# A nanobody interface on a Nocardioides anti-anti-sigma factor

This site on a Nocardioides anti-anti-sigma factor poses a mixed chemical problem. Its helices and adjoining loops combine small residues, which offer little to grip, with aliphatic side chains and flexible, charged arginines. A binder must cover nonpolar surface while finding partners for the polar groups it buries. All structures and binding outcomes here are computational predictions, not measurements.

Target: MLLVQSPDVPPVAHFSLSGDLDVFGALALRRSLNRAAHLTCTDLRVDLSGVEFVDASALGVMARTWHDLESEPGTTVSLVRTNRQVRELRAATGLGGRLPDVARSALPQHA

Starting nanobody: EVQLVESGGGVVQPGGSLRLSCVASRIISSNAIFAWYRQTPGNQRDWLATIISPDFTNYADSVKGRFTVSRDNAKNTVYLQMNSLRPEDTALYYCRDFDRDYWGQGTLVTVSS

Numbering is sequential along each chain, not by an antibody scheme. Each candidate is compared with the baseline, the best design so far, and every edit is in the binder.

## Around the target's Thr93 and Arg98

The first candidate changes Ala32 to Val in CDR1 and Thr50 to Arg in CDR2. Ala32 only grazes target Ser57, while Thr50 hydrogen-bonds to the backbone of target Thr93. Predicted affinity decreases sharply, and no reliable binding pose emerges. A long, charged arginine may not fit where threonine meets the backbone, although valine could share the blame.

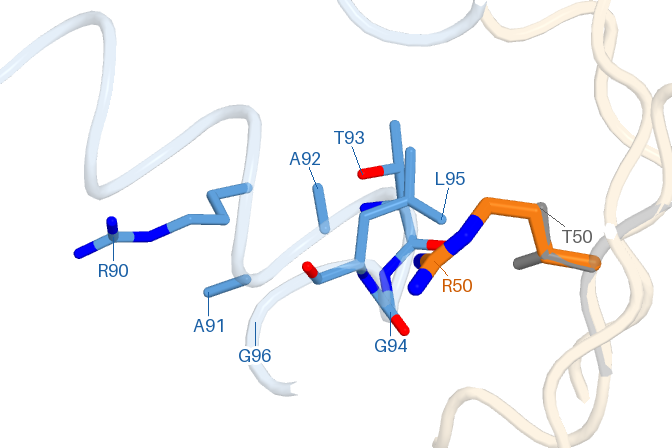
Thr50 to Arg near target Ala92, Thr93 and Gly94, overlaid on the baseline pose, with the old side chain gray, the new one orange and target residues blue. Each close-up shows one of several predicted models, with close polar atoms joined by dashes; some don't hold up in repeat predictions, and the text doesn't count them.

The next edit is Asn58 to Phe, at a CDR2 residue that hydrogen-bonds to target Arg98 and the backbone of target Gly94. The result is a large predicted loss, with the complex left uncertain. A phenyl ring cannot reproduce the amide's hydrogen bonds, and its bulk may also crowd the target loop.

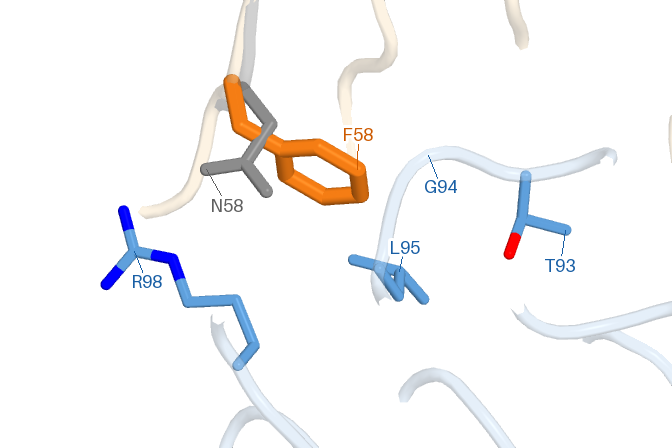
Asn58 to Phe beside target Gly94 and Arg98, overlaid on the baseline pose.

Also in CDR2, Phe56 to Arg replaces a ring that lies against target Ala63, Arg64, His67 and Arg98. The predicted effect is strongly negative, and the model finds no convincing arrangement. Placing a positive charge near two target arginines is plausibly repulsive.

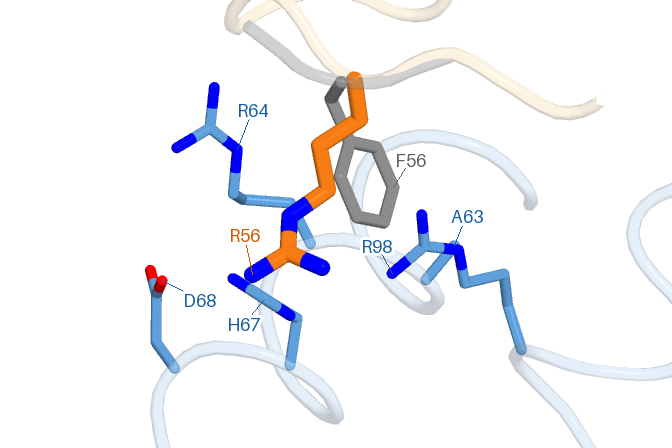
Phe56 to Arg among target Ala63, Arg64, His67 and Arg98, overlaid on the baseline pose.

Phe56 to Asn puts a small, neutral amide in place of the ring at the same four target residues. Predicted affinity again falls steeply, without a dependable pose. Charge therefore cannot be the whole explanation at this position: both replacements remove a broad nonpolar face that probably suits histidine and the arginine stems.

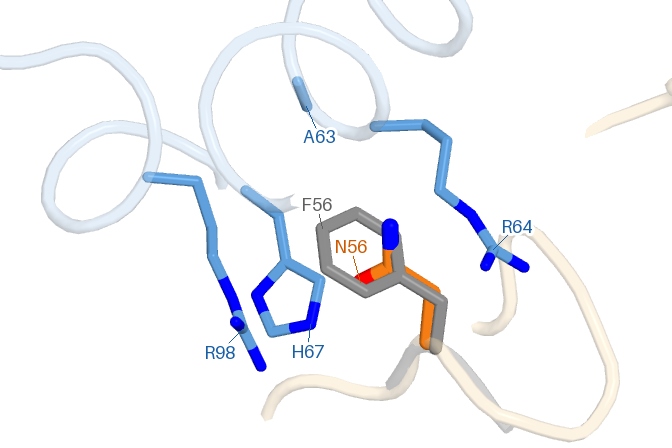
Phe56 to Asn among target Ala63, Arg64, His67 and Arg98, overlaid on the baseline pose.

Another candidate pairs Asn58 to Leu with Phe98 to Pro. Asn58 bonds to target Gly94 and Arg98, and the binder's Phe98, in CDR3, rests on target Ala56, Ala92 and Thr93. A large predicted loss follows, and the binding mode is unresolved. Leucine lacks the amide, while proline removes the aromatic ring and restricts the backbone, so either could be responsible. The starting design remains the baseline.

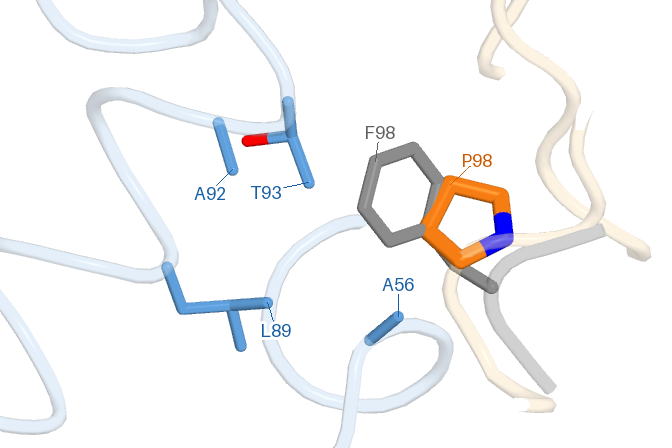
Phe98 to Pro near target Ala56, Ala92 and Thr93, overlaid on the baseline pose.

## The helical face and the surrounding loops

In CDR1, Asn31 to Tyr alters a residue whose contact is a backbone hydrogen bond with target Ser57. Predicted affinity increases greatly, and this candidate becomes the baseline. Tyr31 keeps the bond and adds packing against target Val23 and Val61. Its ring apparently covers a hydrophobic patch that asparagine leaves unused.

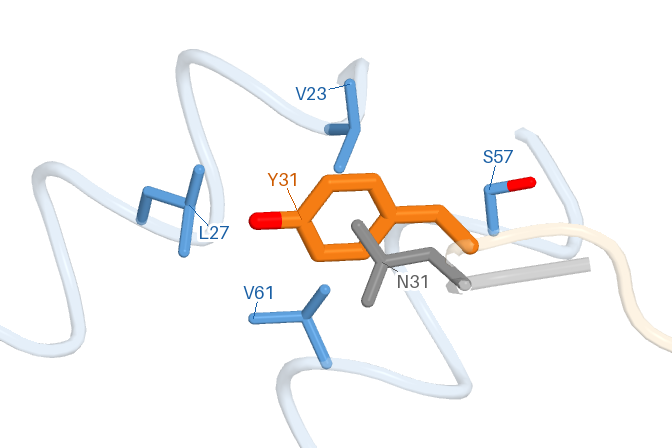
Asn31 to Tyr with target Val23, Leu27, Ser57 and Val61.

The next candidate combines Ser30 to Trp in CDR1 with Asp99 to Gly in CDR3. Ser30 has no persistent target contact, whereas Asp99 hydrogen-bonds to target Ser57. The predicted effect is negative, and the pair is not kept. Trp30 lies against target Leu27, Arg30, Val61 and Arg64, with a backbone hydrogen bond to Arg64, but Gly99 only brushes target Ala56 and Ser57. Tyr31 also trades its bond with Ser57 for packing. The lost polar contacts may outweigh the added surface, though this candidate cannot separate the edits.

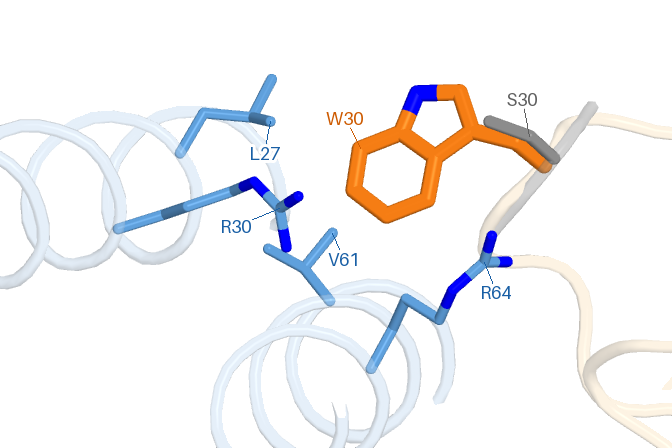
Ser30 to Trp with target Leu27, Arg30, Val61 and Arg64, the baseline binder overlaid on the new pose.

Phe56 to Leu exchanges the ring contacting target Ala63, Arg64, His67 and Arg98 for a smaller hydrophobe. Predicted affinity decreases substantially. Leu56 still reaches the last three but loses Ala63, while binder Ile33 gains contact with target Gly60. In this setting, hydrophobicity alone seems insufficient without the ring's size or flatness.

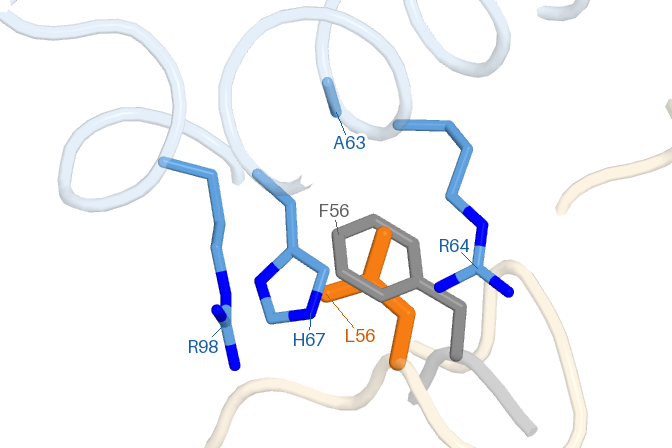
Phe56 to Leu with target Ala63, Arg64, His67 and Arg98.

Phe98 to Trp enlarges the CDR3 ring that sits on target Ala56, Ala92 and Thr93. This brings a large predicted loss and no trustworthy pose. The space beside these small residues may accommodate one ring but not a fused pair.

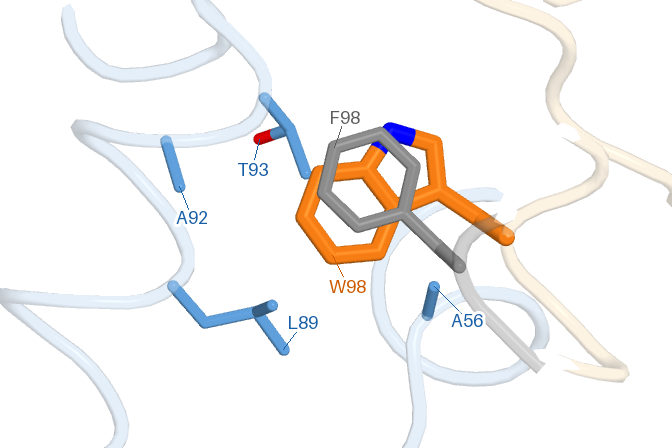
Phe98 to Trp near target Ala56, Leu89, Ala92 and Thr93.

Asp99 to Gln lengthens and neutralizes the side chain that hydrogen-bonds to target Ser57. The predicted effect is markedly negative. Gln99 makes no lasting target contact. Elsewhere, binder Ser53 and Asp55 lose their hydrogen bond and salt bridge to target Arg64, and binder Trp47 leaves target Thr93. The short carboxylate may help position the whole nanobody, which would also fit the earlier glycine result.

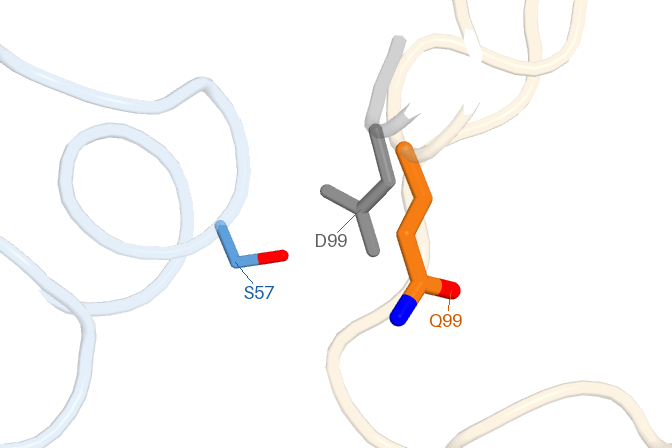
Asp99 to Gln beside target Ser57.

## Around the target's Arg64

Asp55 to Glu and Phe56 to Leu are made together in CDR2. Asp55 forms a salt bridge with target Arg64, and Phe56 contacts target Ala63, Arg64, His67 and Arg98. Predicted affinity drops heavily. Leu56 touches all four residues, but Glu55 has no stable partner, and binder Ser53 loses its bond to Arg64. Keeping the charge does not preserve the salt bridge here. Since Leu56 alone already gives a large predicted loss, glutamate's share is unclear.

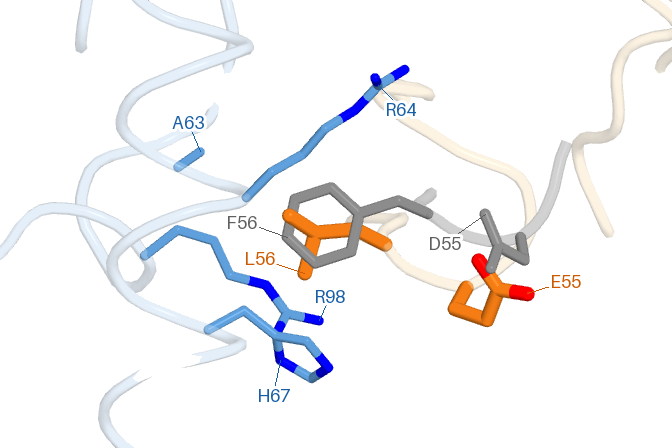
Asp55 to Glu and Phe56 to Leu with target Ala63, Arg64, His67 and Arg98.

Ser53 to Lys replaces a small CDR2 hydroxyl that hydrogen-bonds to target Arg64. The predicted loss is large, and the complex cannot be placed with confidence. Lysine probably brings both excess length and an unwelcome positive charge next to the arginine.

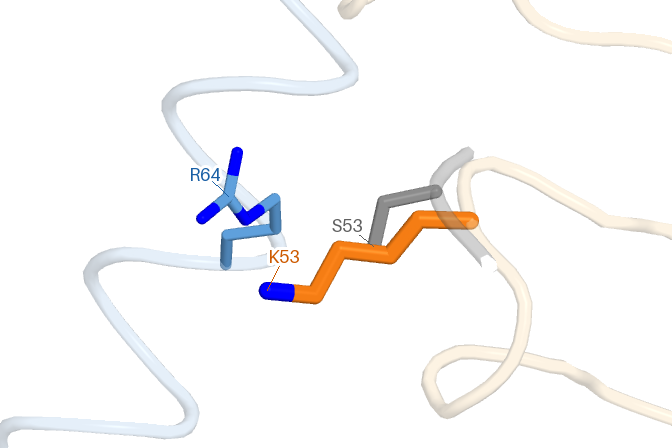
Ser53 to Lys beside target Arg64.

Tyr31 to Ile is then coupled with Asp55 to Leu. Tyr31 covers target Val23 and Val61 and has a backbone bond with Ser57, while Asp55 pairs with target Arg64. Predicted affinity decreases sharply, with no credible pose. Isoleucine may fall short of the valines and leucine cannot form a salt bridge, but neither effect is isolated.

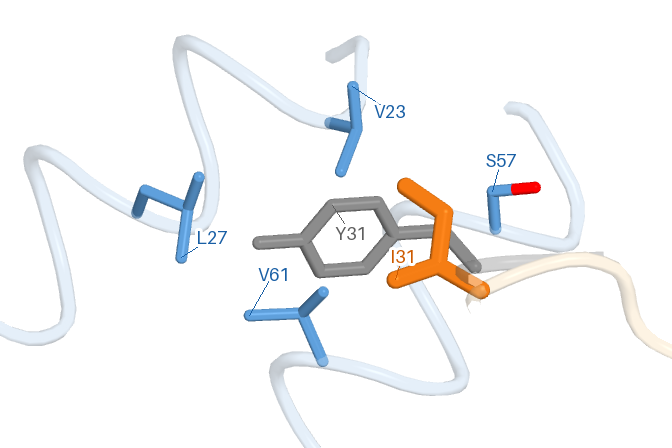
Tyr31 to Ile near target Val23, Ser57 and Val61, overlaid on the baseline pose.

The following candidate joins Ser30 to Trp with Phe56 to Leu. Ser30 makes no regular contact, and Phe56 lies against target Ala63, Arg64, His67 and Arg98. The outcome is a predicted gain, and both edits enter the baseline. Leu56 retains all four contacts. Trp30 covers target Leu27, Arg30, Val61 and Arg64 and forms a backbone hydrogen bond with Arg64. Tyr31 loses its bond to target Ser57 but packs against Ser57 and Gly60.

Because Leu56 alone is unfavorable on the same baseline, the predicted gain points to Trp30, whose broad indole likely suits the aliphatic residues and arginine stems. This also suggests that Gly99 was the liability in the earlier tryptophan candidate. Whether Trp30 would do better still with Phe56 and Asp99 both intact is untested.

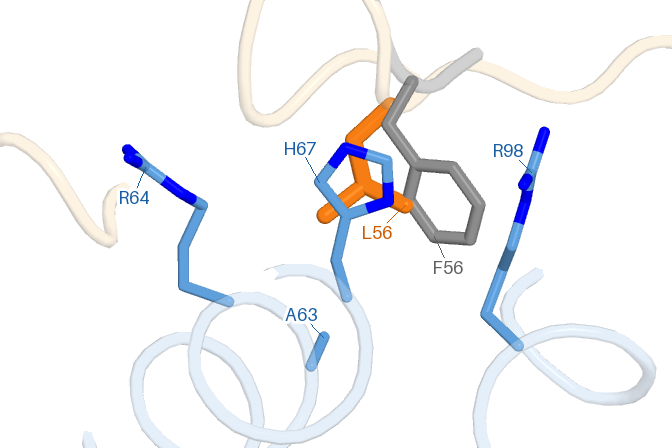
Phe56 to Leu with target Ala63, Arg64, His67 and Arg98, the previous baseline binder overlaid on the new pose.

## The center of the interface and the residues behind it

Phe98 to Trp is tried on the updated baseline, where the CDR3 ring contacts target Ala92 and Thr93. Once more the predicted effect is strongly negative and the pose uncertain. The same result in two backgrounds supports a local size limit.

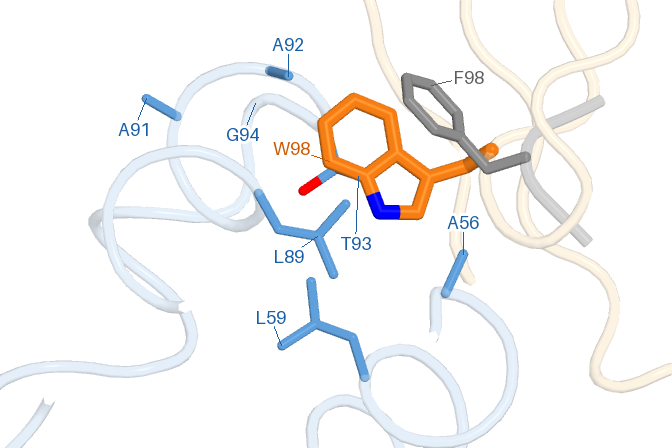
Phe98 to Trp near target Ala56, Leu59, Ala92 and Thr93, overlaid on the baseline pose.

Ile52 to Thr and Asn58 to Ser shrink two CDR2 residues. Ile52 lies against target Arg64 and Leu95, and Asn58 hydrogen-bonds to the backbone of target Gly94. A large predicted loss results, without a well-defined complex. Threonine offers less nonpolar surface and serine may be too short for the bond, so either could account for it.

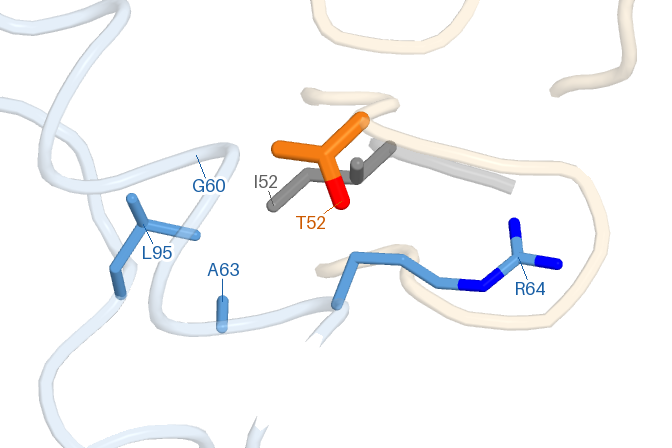
Ile52 to Thr among target Gly60, Ala63, Arg64 and Leu95.

Phe34 to Met alters a CDR1 residue with no sustained target contact. Predicted affinity increases, and the edit is kept. Met34 does not engage the target either. Binder Thr50 and Asn58 gain packing on target Gly94 and Leu95, respectively, while the binder loses contacts from Ile33 to target Leu95, Asp55 to His67 (a hydrogen bond) and Leu56 to Ala63. These shifts do not explain the result, though altered packing inside the nanobody might.

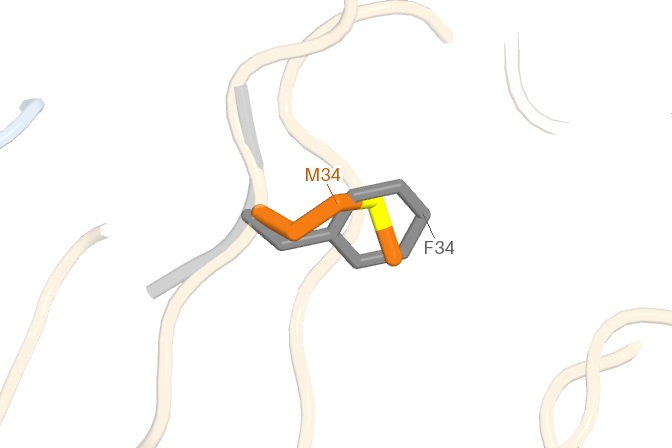
Phe34 to Met, with no target residue close enough to be drawn.

## What the target asks of a binder

The best design carries Ser30 to Trp, Asn31 to Tyr, Phe34 to Met and Phe56 to Leu. It shows a large predicted gain over the start, and its interface is modelled with confidence.

Final nanobody: EVQLVESGGGVVQPGGSLRLSCVASRIISWYAIMAWYRQTPGNQRDWLATIISPDLTNYADSVKGRFTVSRDNAKNTVYLQMNSLRPEDTALYYCRDFDRDYWGQGTLVTVSS

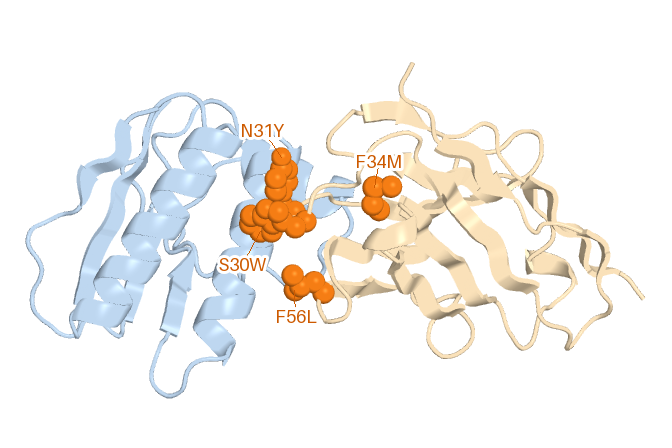
The final complex, with the target pale blue, the binder pale orange and side chains that differ from the start as orange spheres.

The predictions favor large aromatics at binder positions 30 and 31, covering the helical patch around target Val23, Leu27 and Val61. They favor phenylalanine over tryptophan at binder position 98, against target Ala92 and Thr93. Position 56 prefers a hydrophobe facing target Arg64, His67 and Arg98, with leucine succeeding only alongside Trp30. Methionine is favored at 34, apparently indirectly.

Binder Tyr37, Thr50 and Asn58 hydrogen-bond to the target backbone from Ala92 to Gly94, while Ile33, Trp47 and Ile52 supply nonpolar packing. Of these, only the asparagine is tested by a single edit, and the predictions favor keeping it. They also favor small Ser53, Asp99 and, less certainly, Asp55, although the original side-chain bonds of these three do not persist in the final model. The changes to avoid are positive charge near the target's arginines, extra bulk at the center and the removal of short polar residues that appear to position the binder.